Swapping residues in a nanobody against an ArsR family regulator

The target is an ArsR family transcriptional regulator from Thermoprotei: MTSNIKKDFIERVLSSPGRYRVLKYLLINGGGNINKISRELDLSYSLVKKYLEEMISVGIVEEIRLGRTRYFTPVWTDPRLRILKELIDSEREE

The starting binder is a nanobody (VHH): QVQLQESGGGLVQAGGSLRVSCAASGRTFSISMEAWFRQAPGKEREFLAAMNWFDGTHYGDSVRGRFTISRDYAKNSVDLQLDGLRPEDTAVYYCAAYVSRRGYRSTQAEAYWGQGTQVTVSS

The predicted pose of the binder on its target:
């Protein structure tokens, strides 16, 4: 049953430095577009796009169309993301 | 169920300024992003600026740094400051709110739109 892979994706993201960096960026900034994320994280456009699409397929990120720009935002109703955001914020406040 | 009310539009001379405001009511805790757009007659709706749940901002390329989005915490509104206005800025300005939806078959937030507020810039 392949659904276990989808259910475990949040754990895989936390153990993947590149995927974690993208998710952390979204949680700190509340979202972003691929070009800005790529520039600020020094990751290729295609890699950022791949990671965002994976996170959409797991249901932790959603896309908002802002004119011609694809904007990606965390699914804030997901309690796992709220917990992760609080952890990230607690580390940045020291 | 989110309702949006824009205000602050009007007639202004070129070079002038206006502040348009978007007040949200209803189930506002579910809003993931609020945005401003404009649409002039015969043109496509144009993205101007957005503010996310944590007050992070994103601007469209067309604003040239003349427009500033901000949150007024006392009024619970998202405002767009329009500076250096020119006749080509004449349009209906719309507020949008994006509400997150959960489901493995849905990848897009649901959008709610205000009625718009007219901004007219005369020479």
């Amino acid at each position: 049953m392949t659904s276990n892979i989808k259910k475990d994706f949040i754990e895989r993201v936390l153990s993947s430095p590149g995927r974690y960096r993208v998710l952390k960026y979204l949680l700190i900034n509340g979202g972003g577009n691929i070009n800005k994320i790529s520039r600020e994280l020094d990751l290729s456009y295609s890699l950022v796009k791949k990671y965002l699409e994976e996170m959409i397929s797991v249901g932790i990120v959603e896309e908002i169309r802002l004119g011609r720009t694809r904007y990606f935002t965390p699914v804030w109703t997901d309690p796992r993301l709220r917990i992760l955001k609080e952890l990230i914020d607690s580390e940045r406040e020291e | 169920q989110v309702q949006l009310q824009e205000s602050g539009g009007g007639l202004v001379q070129a070079g002038g300024s206006l502040r348009v405001s978007c007040a949200a009511s209803g189930r506002t805790f579910s809003i993931s992003m609020e945005a401003w757009f404009r649409q002039a007659p015969g043109k496509e709706r144009e993205f101007l600026a957005a503010m996310n749940w944590f007050d992070g901002t994103h601007y469209g390329d067309s604003v040239r740094g003349r427009f500033t989005i901000s949150r007024d915490y006392a009024k619970n509104s998202v405002d767009l400051q329009l500076d250096g206005l020119r006749p080509e800025d004449t349009a209906v300005y719309y507020c949008a709110a994006y509400v997150s939806r959960r489901g493995y078959r849905s990848t897009q937030a649901e959008a709610y739109w205000g009625q718009g507020t007219q901004v007219t810039v005369s020479s």

The site centres on target strands bearing hydrophobic I64 and L66, aromatic Y71 and acidic E62. Binder M33, F47, A50, H58, Y98, S100 and A109 gather over this surface, while the binder's CDR2 loop also reaches target N29, W76 and K85. Numbering runs sequentially along each chain and follows no antibody scheme.

All structures and binding outcomes here are computed, not measured. At each step, a script makes a swap in the current lead, the best design so far.

1. Q: We begin with H to F at position 58, in CDR2, where the histidine rests against target Y71. Would dropping this swap mean missing a better binder? A: No, predicted binding is about the same, and the starting design remains the current lead. Phenylalanine also rests on Y71, suggesting that either ring can serve.

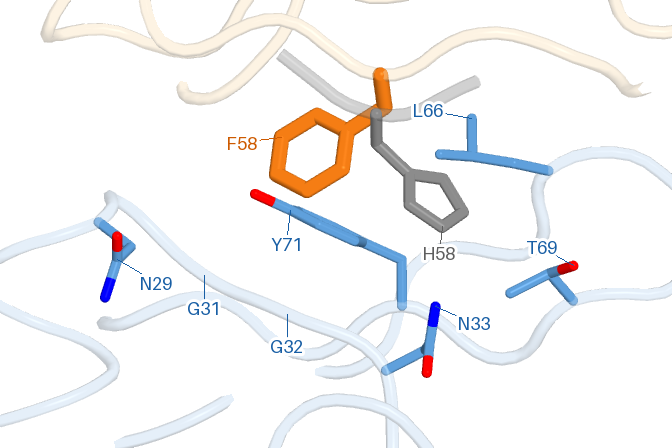
H to F at position 58, with the old side chain gray, the new one orange and target residues, including L66 and Y71, blue. Throughout, dashed lines are the polar contacts of just the one model drawn; the description keeps to bonds found in a majority of the models.

2. Q: Binder F54, in CDR2, lies against target W76 and K85. Is F to W at position 54 good or bad news for binding? A: The prediction is neutral news, so F54 stays. Tryptophan meets the same partners, and its larger ring apparently adds nothing useful.

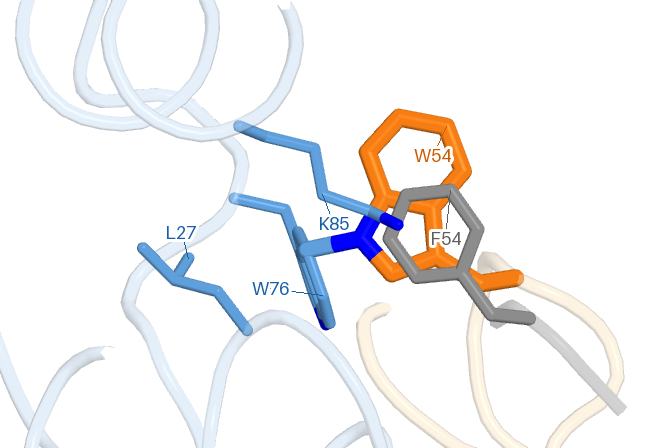
F to W at position 54, beside target L27, W76 and K85.

3. Q: Take R to S at position 102, in CDR3, where the arginine leans on target T77. Keep or toss? A: Either, since predicted binding is essentially unaffected; the current lead stands. Serine only grazes T77, so the long, charged side chain seems dispensable.

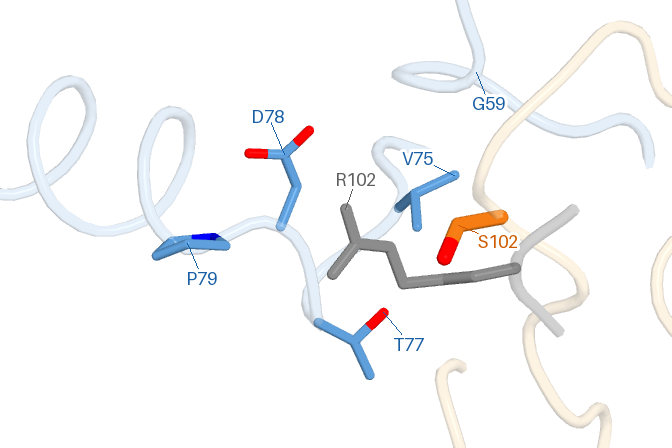
R to S at position 102, with target V75, T77 and D78.

4. Q: Binder S100, in CDR3, hydrogen-bonds to target E62. How does S to H at position 100 stack up against the current lead? A: Roughly level in predicted binding, and it is not adopted. Histidine keeps that bond and presses against target E62 and V75, while binder N52 loses its hydrogen bond to target Y71. These changes may cancel, or each may matter little.

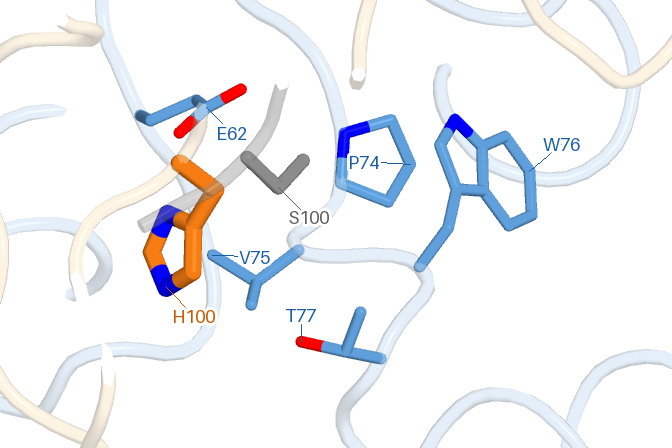
S to H at position 100, near target E62 and V75.

5. Q: Binder R101, in CDR3, only brushes target E62. Where should R to K at position 101 rank against the current lead? A: Level with it in predicted binding, so arginine stays. Lysine preserves the positive charge and hydrogen-bonds to E62 through its backbone, with no evident benefit.

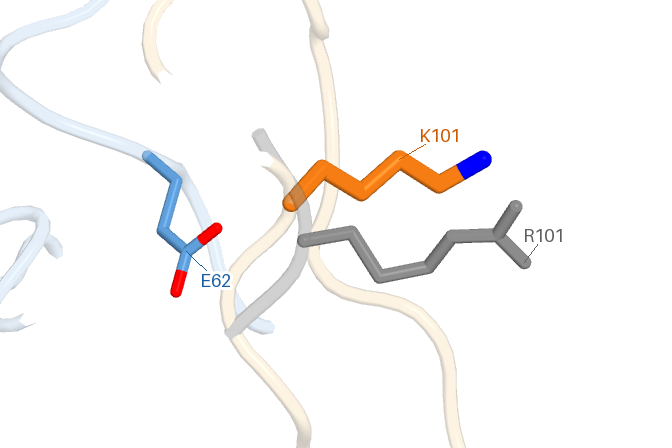
R to K at position 101, beside target E62.

6. Q: Now try R to T at position 101, replacing the same arginine at the edge of target E62. Would leaving this out cost us a better binder? A: No, it is expected to bind about as well, and we leave it out. Threonine hydrogen-bonds to E62 through both backbone and side chain. Such bonds may do little more than replace bonds to water.

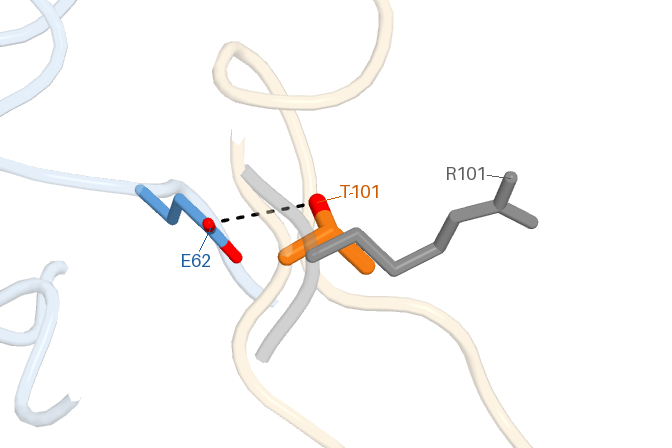
R to T at position 101, beside target E62.

7. Q: Binder Y98, in CDR3, covers target I64 and L66. What news does Y to E at position 98 bring? A: Bad news: predicted binding suffers greatly, and tyrosine stays. The variant has no reliable placement on the target. A likely reason is that a charged carboxylate is costly to bury against hydrophobic side chains and cannot replace a broad ring.

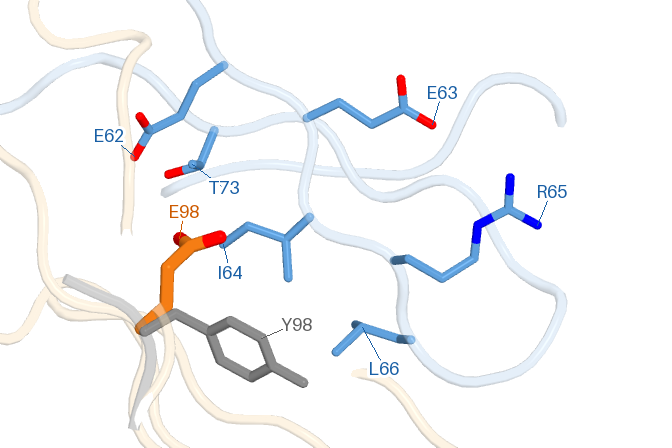
Y to E at position 98, laid onto the earlier design's pose, with target E62, I64 and L66.

8. Q: Consider S to G at position 30, in CDR1, where the serine has no consistent contact with the target. Keep or toss? A: Keep; predicted binding improves, and this becomes the current lead. Glycine makes no lasting contact either, so contacts do not explain the gain. Its backbone freedom might help the loop settle, but that is conjecture.

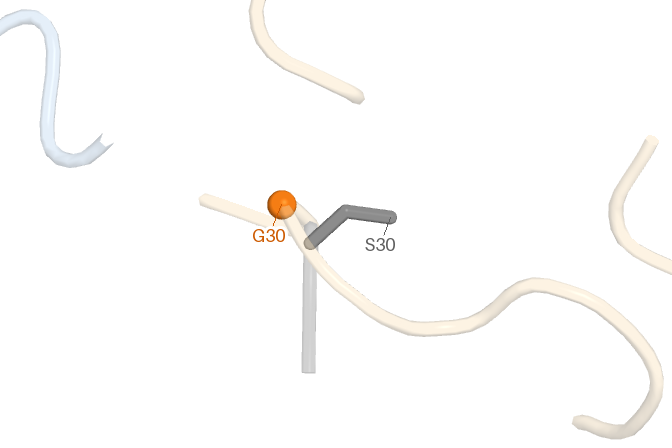
S to G at position 30, with no target residue close enough to draw.

9. Q: Binder N52, in CDR2, touches target G30 and hydrogen-bonds to target Y71 and the backbone of target N29. How does N to Y at position 52 compare with the current lead? A: Far behind in predicted binding, so it is discarded. No trustworthy bound arrangement emerges. The bulky ring probably cannot fit where the small amide meets the target loop.

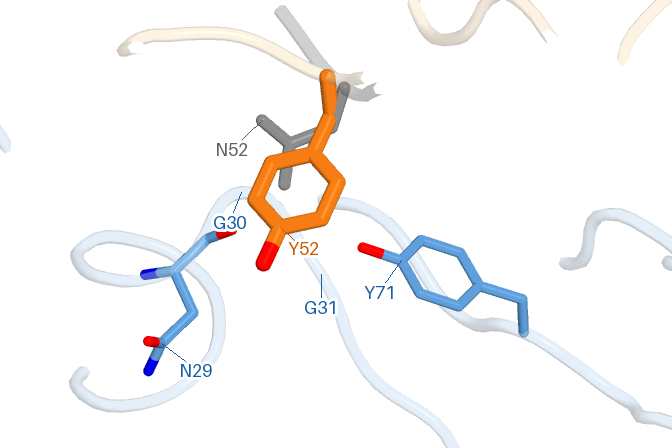
N to Y at position 52, laid onto the earlier design's pose, with target N29, G30 and Y71.

10. Q: Return to the binder tyrosine over target I64 and L66. How should Y to L at position 98 be ranked? A: Far below the current lead in predicted binding, and Y98 stays. This variant cannot be placed with confidence either. Since leucine fails as glutamate does, hydrophobic character alone seems insufficient; the ring's reach and shape probably matter.

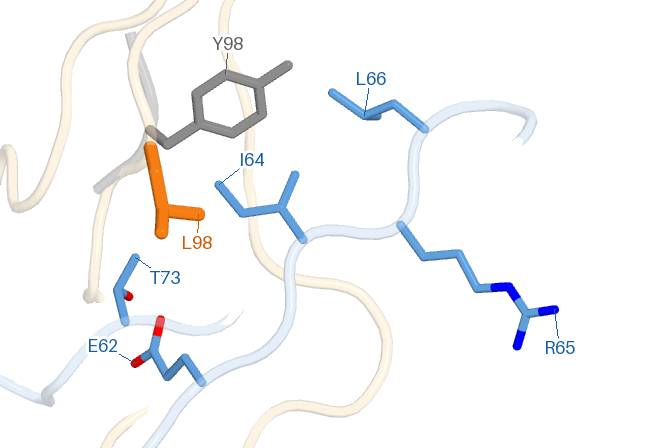
Y to L at position 98, with target I64, L66 and T73.

11. Q: Binder A109, in CDR3, nestles against target E62 and I64. Would skipping A to K at position 109 mean missing a better binder? A: No, skip it; predicted binding declines. Lysine touches E62 but gives up I64. Opposite charges might be expected to help, yet the small methyl group's fit appears to be worth more.

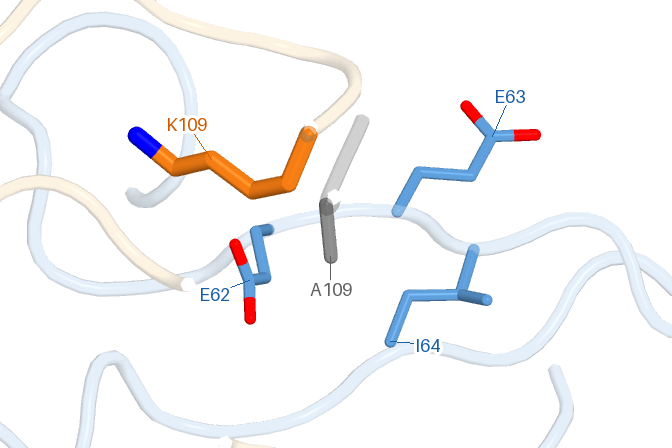
A to K at position 109, beside target E62, E63 and I64.

12. Q: Binder A50, in CDR2, sits against target L66. Is A to P at position 50 good or bad news? A: Bad news: predicted binding falls sharply, so alanine stays. There is no dependable complex to inspect. Proline restricts the backbone and lacks an amide hydrogen, so it may distort the stretch leading to binder N52.

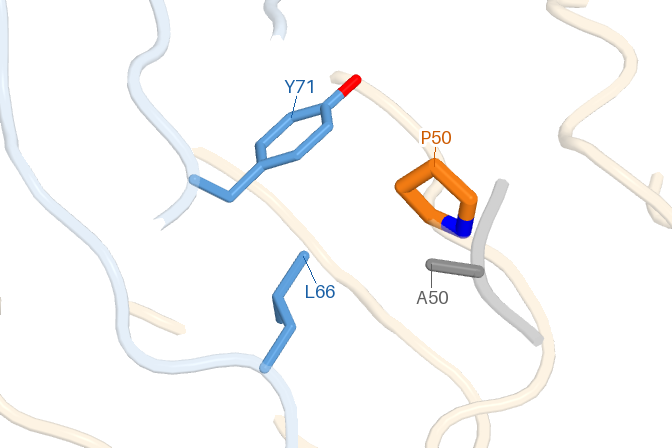
A to P at position 50, with target L66 and Y71.

13. Q: Take G to R at position 56, in CDR2, where the glycine just skims target N29. Keep or toss? A: Either; predicted binding hardly moves, and the current lead stands. Arginine lies along N29 and hydrogen-bonds to the backbone of target I28, but approaches the similarly positive target K85. Elsewhere, binder Y104 meets target K6, and binder N52 loses its bond to target Y71. Gains and costs plausibly balance.

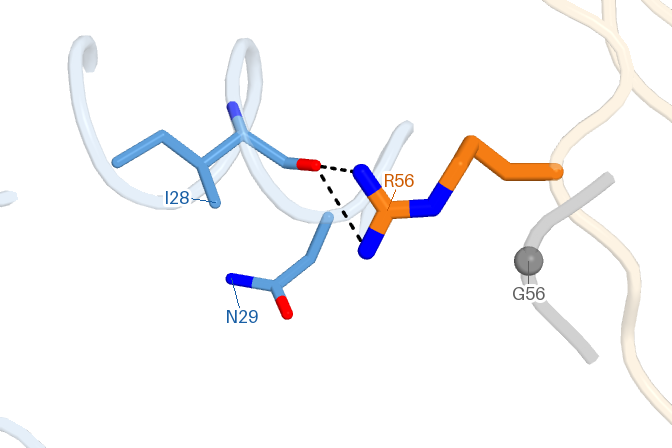
G to R at position 56, beside target I28 and N29.

14. Q: Binder M33, in CDR1, fits against target I64, L66 and Y71. How does M to L at position 33 stack up? A: Ahead in predicted binding, making it the current lead. Leucine keeps the same partners, and its branched, less flexible side chain may suit them better. Binder A109 also gains a backbone hydrogen bond to target E62, while binder T107 loses its backbone bond with target E63, so the cause may not be purely local.

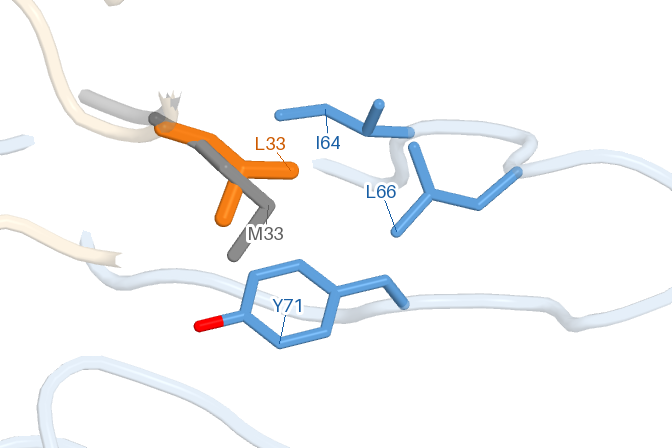
M to L at position 33, with target I64, L66 and Y71.

15. Q: Binder N52 still touches target G30 and bonds to target Y71 and the backbone of target N29. Where does N to D at position 52 rank? A: Below the current lead in predicted binding, so asparagine stays. Aspartate scarcely reaches N29 and G30. Binder W53 picks up target T77 and R82, and binder H58 hydrogen-bonds to Y71, but binder A109 loses its bond to target E62. Aspartate has asparagine's size but is charged and lacks its side-chain hydrogen-bond donor, which probably explains the decline.

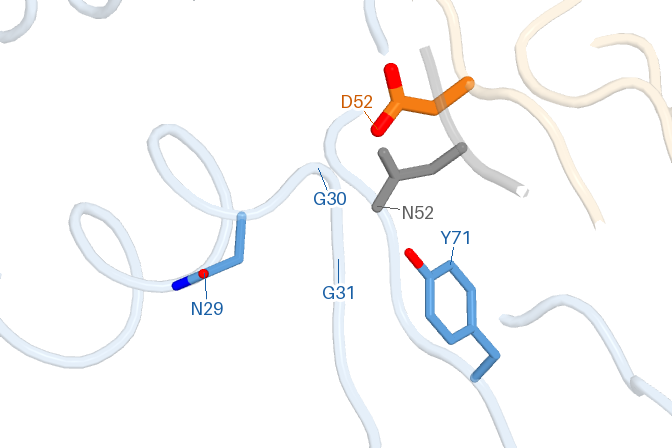
N to D at position 52, with target N29, G30 and Y71.

16. Q: Binder F29, in CDR1, rests on target T77. Would passing over F to W at position 29 lose us a better binder? A: No, modelled binding is much the same, and F29 remains. Tryptophan also rests on T77, apparently gaining nothing from its extra surface.

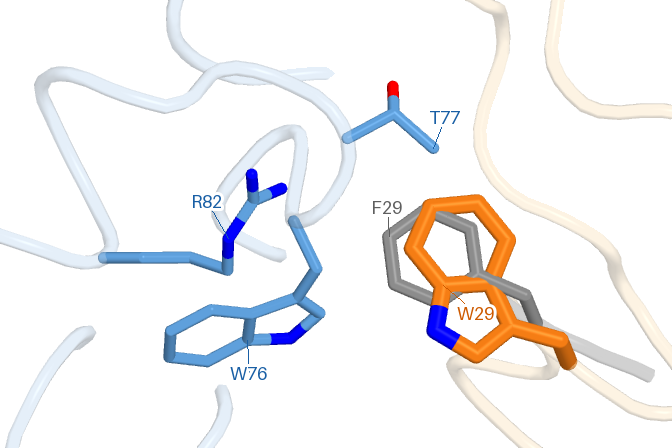
F to W at position 29, near target W76, T77 and R82.

17. Q: Binder F54 now contacts target G30, W76 and K85. What news does F to V at position 54 bring? A: Good news: predicted binding rises, and this becomes the current lead. Valine settles against target N29 instead, while neighbouring binder W53 gains contact with K85. Given that tryptophan at 54 changes little in step 2, a smaller residue may help by making room for W53.

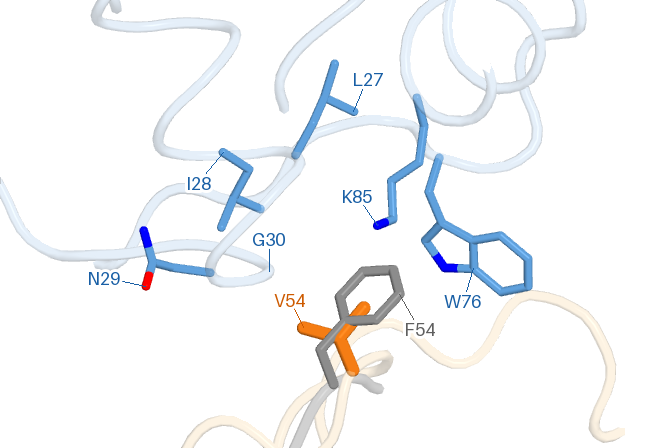
F to V at position 54, with target N29, G30, W76 and K85.

18. Q: Try H to F at position 58 in the current lead, where the histidine still leans on target Y71. Keep or toss? A: Either; predicted binding is about equal, so H58 stays. Phenylalanine now touches target N33, L66 and T69 as well as Y71. As in step 1, either ring seems adequate, and wider contact need not mean a better design.

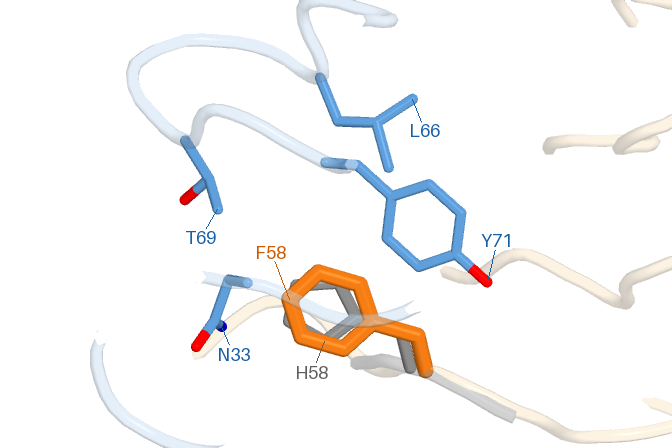
H to F at position 58, with target N33, L66, T69 and Y71.

19. Q: Binder L33 sits among target I64, L66 and Y71. How does L to Y at position 33 compare with the current lead? A: Behind it in predicted binding, and leucine stays. Tyrosine retains I64 and L66 but trades Y71 for target T73. The hydrogen bonds from binder N52 to target Y71 and from binder S100 to target E62 disappear. The ring is probably too bulky for a space that accepts methionine and prefers leucine.

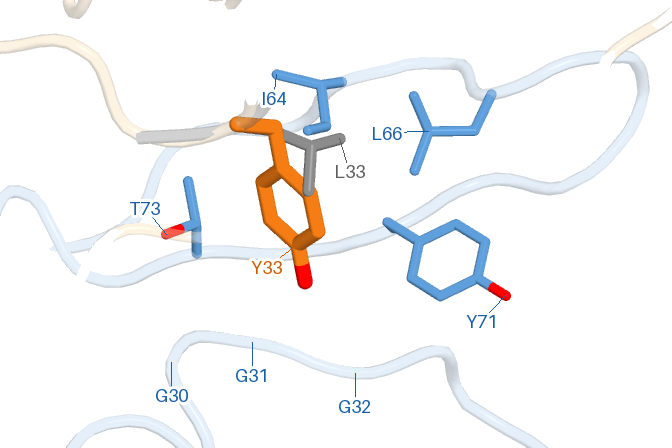
L to Y at position 33, with target I64, L66, Y71 and T73.

The best design overall carries S to G at position 30, M to L at position 33 and F to V at position 54. It is predicted to bind far better than the start, with a confidently modelled interface.

Its sequence is: QVQLQESGGGLVQAGGSLRVSCAASGRTFGISLEAWFRQAPGKEREFLAAMNWVDGTHYGDSVRGRFTISRDYAKNSVDLQLDGLRPEDTAVYYCAAYVSRRGYRSTQAEAYWGQGTQVTVSS

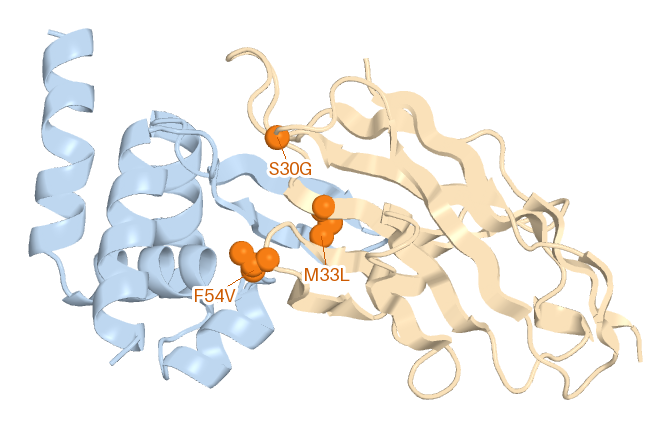
The whole final complex, with the target pale blue, the binder pale orange and the side chains that differ from the start as orange spheres.

So what does this target want? The predictions favor a closely fitted hydrophobic cover for target I64, L66 and Y71, with a broad ring at binder position 98, a medium, branched side chain at 33, and alanine retained at 50 and 109. Binder F47 joins this cover, though no swap tests it, and either histidine or phenylalanine serves at 58.

At the target's N29 and G30 loop, they favor a small, neutral hydrogen-bond donor, binder N52. Its bond to the target backbone may matter more than its bond to target Y71, which vanishes in steps 4 and 13 without net cost. Compact V54 is preferred beside binder W53, whose untested ring ends up against target L27, G30, P74, W76 and K85. Glycine is favored at binder position 30, for reasons the contacts leave open.

Binder S100, R101 and T107 hydrogen-bond to target E62 and E63, the T107 bond being present again in the final model. Binder positions 29, 56, 100, 101 and 102 tolerate the swaps tried without gaining from them. The predictions advise against removing the ring at 98, adding bulk or negative charge at 52, and placing tyrosine at 33, proline at 50 or lysine at 109.